# Mutating a minibinder against a Mucilaginibacter response regulator

The target is a response regulator receiver domain-containing protein from Mucilaginibacter.

Target sequence: MNLFIIDDDPFQHFIMEKMLTPHLTNPVDQVTHSDNADEILKFIEVNRSNADRLPDIIFLDLNMPIMNGWDFLERYKRIQQKITKLIPIYIISSSIDSRDISRLKKYTSVKDYVLKPVTRPALEKIFDTGAANAIQADLNDQ

Starting binder: SNKILKKYYGGKANRDKIIKIADEAIKEVSKGMTKDEVENPNPKDKKLEKKFEKAFKKLAKKQMPASKKEVEELSEIFAKILVIYLAALYAN

Predicted structure:
Amino acid sequence: MNLFIIDDDPFQHFIMEKMLTPHLTNPVDQVTHSDNADEILKFIEVNRSNADRLPDIIFLDLNMPIMNGWDFLERYKRIQQKITKLIPIYIISSSIDSRDISRLKKYTSVKDYVLKPVTRPALEKIFDTGAANAIQADLNDQ
Amino acid sequence: SNKILKKYYGGKANRDKIIKIADEAIKEVSKGMTKDEVENPNPKDKKLEKKFEKAFKKLAKKQMPASKKEVEELSEIFAKILVIYLAALYAN
């Protein structure tokens, strides 16, 4: 299972790295860390027909410089129908209000949001309800 | 975003080095704690933060190609991160 983490804060990348490998029941094969949402979009677009190179989950911060998480979601929406697999997006944010929640509902790839700091139970819930089933479905479709 | 954190945590090799030092620091500091203390850290605990800072600094001085000043800055940052990490790991 391959994960992409898009966040400009190295603190978030450290927390995720420490939790994902030794403390989860589901196998995580690779974690791609990026602080550049535009580069990740370009990578996904170039590889849209190659499921093995695409992530199984994206963790996306909303508040990033230059290209924020909202900009990512808008661009992703325009290309998502051309991508060979469904990639759930989990929003990670320091705060989220009711307007943010309503706005997130407009993006069909967004599965849920998680408040920072991300906890072990929050990650286990994500992997129990989505990631293990997504990996099995991908293997069956190949 | 702290420039020194980006410098030493931005690449995979540097991340792996930092993770190894953090694991060693957690093991060292945890030896002096009860199970309840490890599993119920207060994220604002300044005493625990100082223990992590000291352990991280000692380990980073031996293992990182960083100046003394850079090691001190990283140790202050990671002391706070490691307290928050334990609280997040054992959250209910």

All structures and binding outcomes here are computed, and none has been checked by experiment.

## L5M and D23E

Q: How does the binder fare with L5M in helix 1 and D23E in helix 2?

A: This variant is predicted to diminish binding sharply. M5 still meets target P10 and E23 keeps the salt bridge to target K18. Binder Y9 loses P10 while Y85 gains target F14, shifts that hardly explain so large a drop.

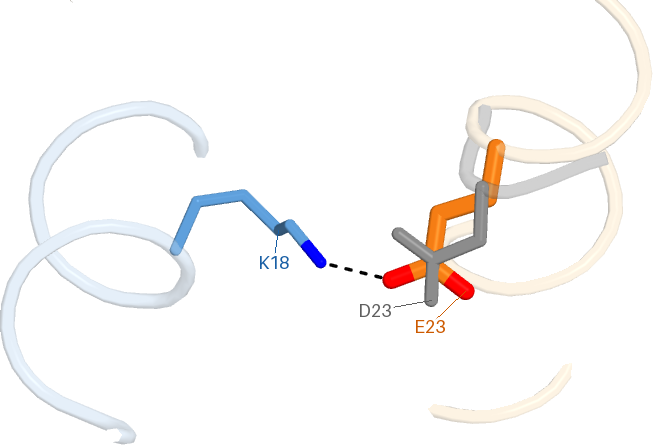
D23E beside target K18, with the old side chain gray, the new one orange and target residues blue. Throughout, dashed lines are the polar contacts of just the one model drawn; only those that persist from model to model count as bonds in the text.

## L5R and A91F

Q: What follows from L5R together with A91F in the binder's last loop?

A: The pair is expected to reduce affinity greatly. L5 lay against target P10 and A91 against target T119, but the variant has no reliable docked position. Either the added charge or the added bulk could be responsible.

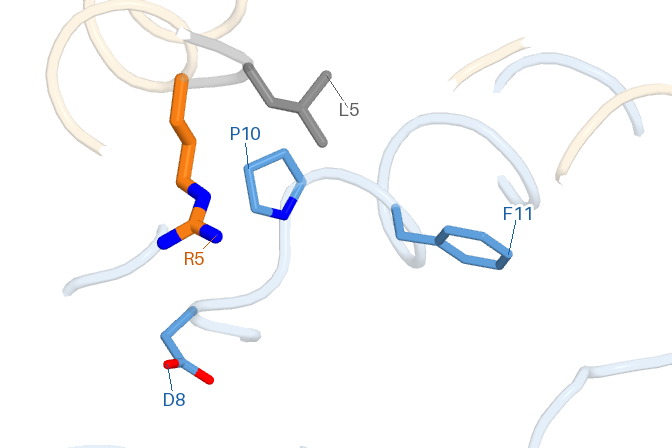
L5R near target D8, P10 and F11, with the variant overlaid on the earlier pose.

## I81L

Q: Does I81L, in binder helix 5, make a difference?

A: It is about level by the score, so the parent sequence stays. The leucine keeps target F11 but loses F14, and binder Y85 loses target I15. Either hydrophobic isomer seems acceptable here.

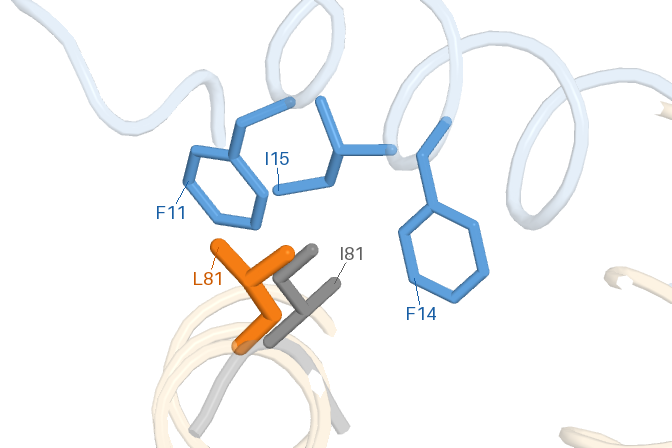
I81L with target F11, F14 and I15.

## I18F and D23I

Q: What do I18F and D23I do in binder helix 2?

A: The result is far inferior by the score, with no dependable pose. Binder I18 only grazed target F14, while D23 paired with target K18. Isoleucine cannot form that salt bridge, though the larger ring at 18 may also interfere.

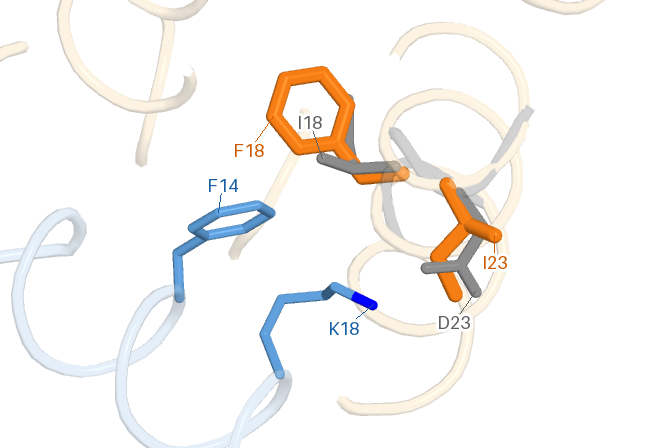
D23I and I18F near target F14 and K18, with the variant overlaid on the earlier pose.

## Y9K

Q: What happens with Y9K, in the loop after binder helix 1?

A: A large loss of binding is predicted. The tyrosine covered target P10, H13 and F14, whereas lysine makes no lasting contact, and binder R15, I19 and I84 each lose a partner. A flexible, charged chain is probably a poor cover for these rings.

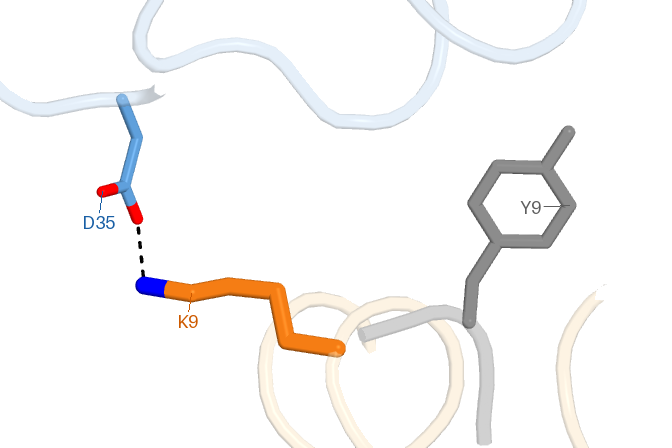
Y9K and target D35, with the old binder overlaid on the new pose.

## D23E and A91W

Q: How does D23E fare alongside A91W?

A: Affinity is expected to fall steeply. The binder cannot be placed with confidence, leaving D23's bridge to target K18 and A91's contact with target T119 without clear replacements. Tryptophan may be too bulky, but D23E also appeared in an earlier losing pair.

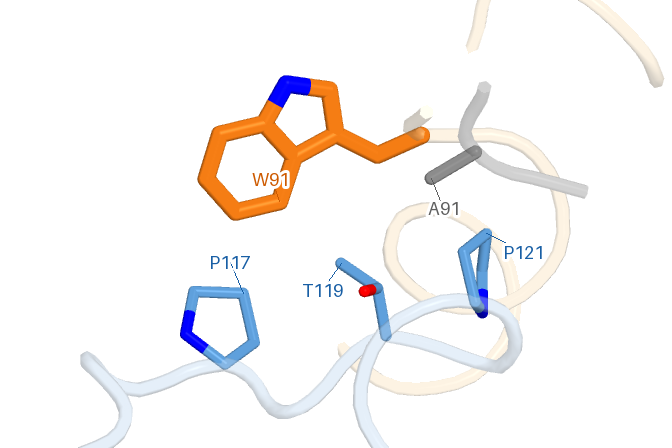
A91W with target P117, T119 and P121.

## L82F and L89G

Q: What comes of L82F and L89G in binder helix 5?

A: They are predicted to diminish binding greatly, and the docking becomes uncertain. L82 touched target F14, and L89 touched target H23 and R120. Glycine removes a side chain and tends to loosen helices, while phenylalanine might crowd F14.

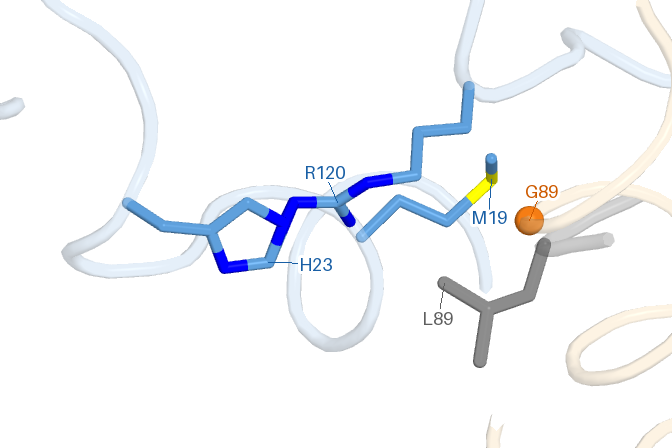
L89G with target M19, H23 and R120.

## Y9F

Q: What is the effect of Y9F, which removes one hydroxyl from the binder?

A: It is inferior by the score. Phenylalanine retains target F14 but gives up P10 and H13. Elsewhere, binder Y85 loses target I15 and A88 loses target T119. The hydroxyl may help seat the ring.

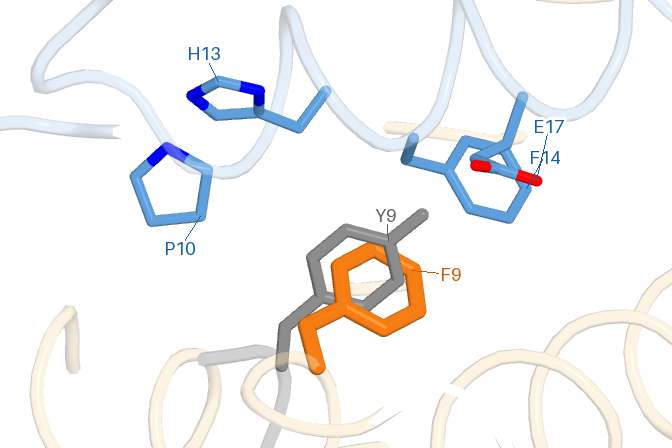
Y9F with target P10, H13, F14 and E17.

## Y85L

Q: How does Y85L, in binder helix 5, compare with the parent sequence?

A: It is expected to reduce affinity severely, and no trustworthy pose emerges. Y85 spanned target I15, K18 and M19 and hydrogen-bonded to target H23. Leucine is shorter and has no hydroxyl, so it probably cannot fill this role.

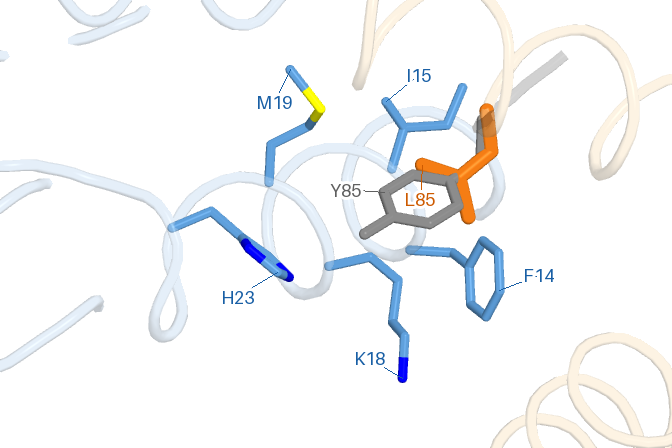
Y85L with target F14, I15, K18, M19 and H23.

## Y8R and L89V

Q: What about Y8R in binder helix 1, combined with L89V?

A: By the score, this variant is far inferior, and its placement is unresolved. Y8 had no persistent target contact but might support the fold. Valine may fall short of target H23 and R120, which L89 reached.

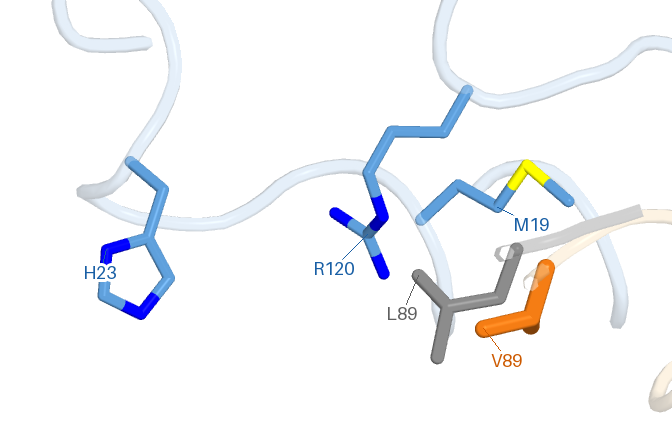
L89V with target M19, H23 and R120.

## R15N and Y85R

Q: What do R15N in binder helix 2 and Y85R produce together?

A: Predicted binding diminishes sharply, with no settled pose. R15 rested on target H33. Arginine at 85 would bring positive charge to where tyrosine met target I15, K18 and M19, a plausible mismatch, although the two mutations are not separated.

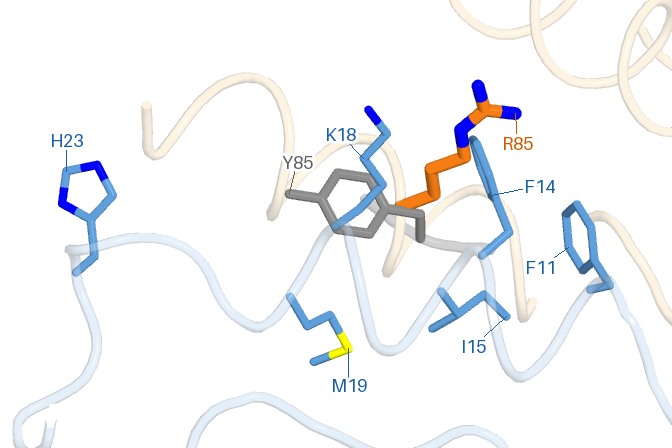
Y85R with target F11, F14, I15, K18, M19 and H23.

## R15I and Y85L

Q: How does Y85L behave when R15I accompanies it?

A: The pair is expected to reduce affinity greatly, again without a credible pose. Y85L did as much alone, so this says little about binder R15's contact with target H33.

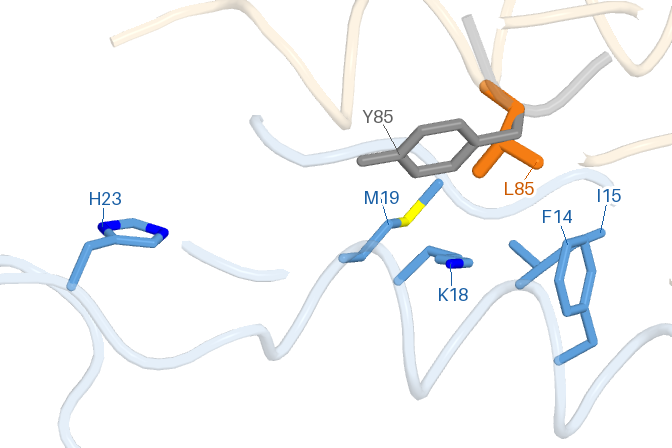
Y85L, from the paired variant, with target F14, I15, K18, M19 and H23.

## L89Y

Q: What does L89Y do near the end of binder helix 5?

A: It is predicted to boost binding and becomes the parent sequence. Tyrosine trades target H23 for M19, keeps R120 and adds a hydrogen bond to it involving the backbone. Binder A88 gains target P117, while R15 loses target H33. A larger side chain may bridge this patch better.

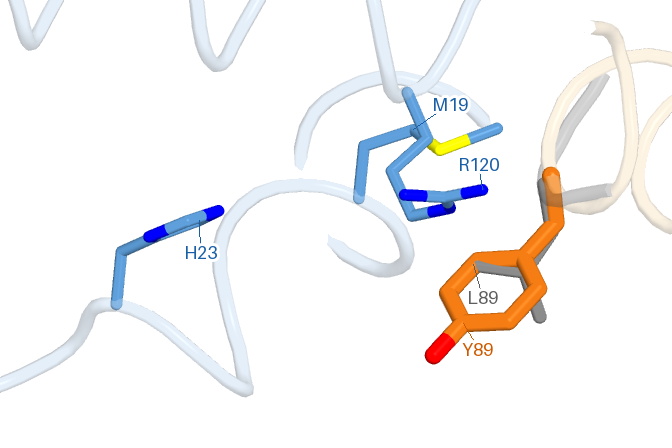
L89Y with target M19, H23 and R120.

## F78M and I81L

Q: What happens when F78M joins I81L in binder helix 5?

A: This variant is superior by the score, and both mutations carry forward. M78 keeps target F14, L81 adds target I15 to F11 and F14, and binder R15 regains target H33. Flexible methionine may let leucine settle in. I81L alone was neutral in an earlier parent sequence, but F78M is never tested alone.

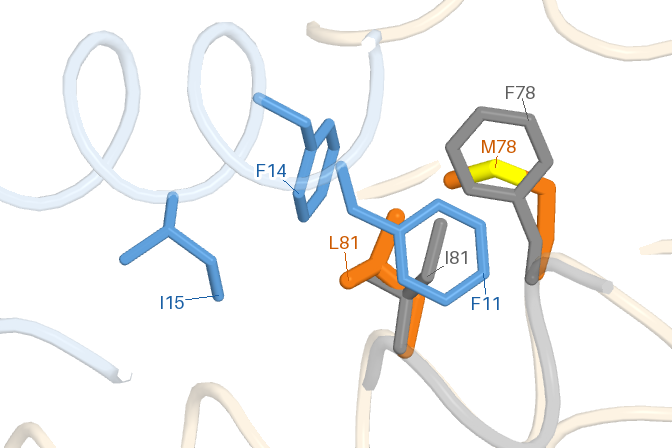
I81L and F78M with target F11, F14 and I15.

## Y9R

Q: How does the binder respond to Y9R?

A: Binding is predicted to diminish markedly. Arginine reaches target P10 and forms a salt bridge with target D35, but abandons H13 and F14, and binder R15 loses target H33. The new charge pair apparently cannot make up for the lost ring contacts.

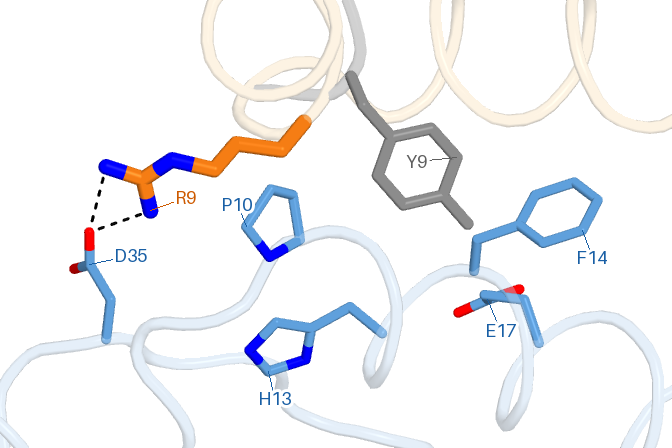
Y9R with target P10, H13, F14, E17 and D35.

## N2K and L59H

Q: What results from N2K in binder helix 1 and L59H in helix 4?

A: The pair is expected to enhance affinity and enters the parent sequence. N2 only brushed target D9, P10 and F11, whereas K2 lies against D9 and F11 and forms a salt bridge with D9. Binder Y9 gains a hydrogen bond to target E17 and Y85 gains target F14, though A88 loses target T119 and Y89 loses target M19. Position 59 makes no stable target contact either way, so lysine is the likelier cause, but it is not isolated.

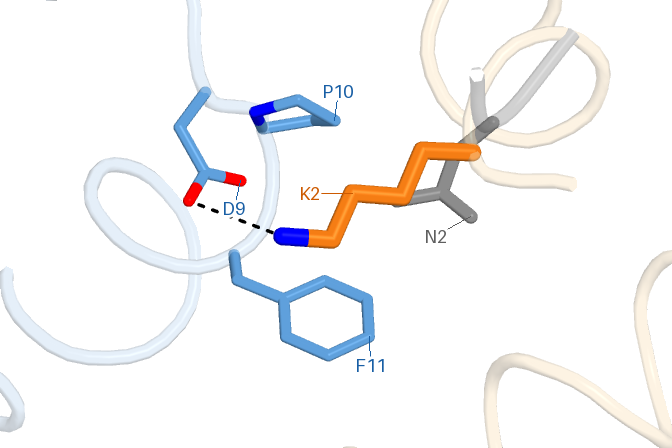
N2K with target D9, P10 and F11.

## Y9W and L81Y

Q: What is the outcome of Y9W with L81Y?

A: The variant is far inferior by the score. W9 covers target P10, H13 and F14 but lacks the hydrogen bond to E17. Y81 keeps target F11 while losing F14 and I15, and binder R15 loses its salt bridge to E17. Either larger ring could be disturbing the fit.

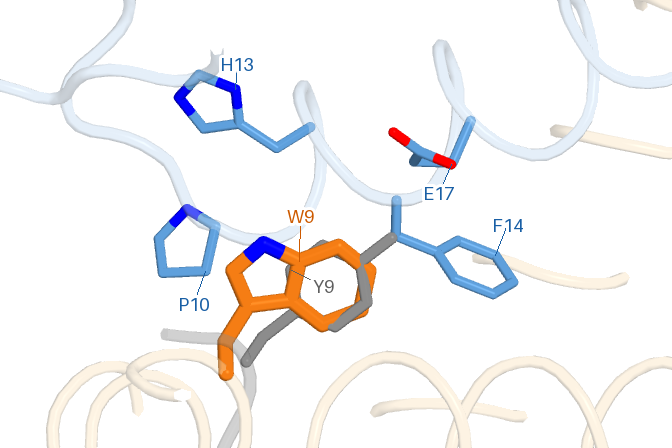
Y9W with target P10, H13, F14 and E17.

## What the target wants

The best design carries N2K, L59H, F78M, I81L and L89Y. It is far superior to the start by the score, with a confidently predicted interface.

Final binder: SKKILKKYYGGKANRDKIIKIADEAIKEVSKGMTKDEVENPNPKDKKLEKKFEKAFKKHAKKQMPASKKEVEELSEIMAKLLVIYLAAYYAN

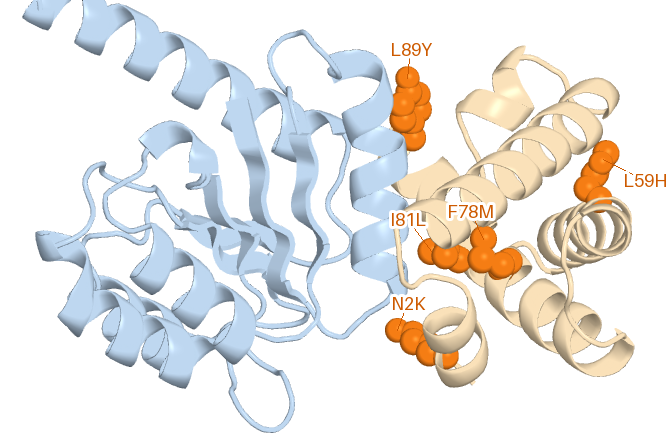
The final complex, with the target pale blue, the binder pale orange and side chains that differ from the start as orange spheres.

The predictions favor hydrophobic cover for target F11, F14 and I15, supplied by binder I18, I19, A22, I77, M78, L81, L82 and I84. They favor tyrosine at three binder positions: 9, against target H13, F14 and E17; 85, across target F14, K18 and M19; and 89, beside target R120, where binder A88 also makes a backbone hydrogen bond. Around this core, the best design pairs binder K2, R15 and D23 with the oppositely charged target D9, E17 and K18.

The predictions argue most directly against replacing binder Y9 or Y85. Smaller residues at 89, bulky rings at 81 or 91, and changes to L5 or D23 also fare poorly, though only in paired mutations, so those cautions are less certain.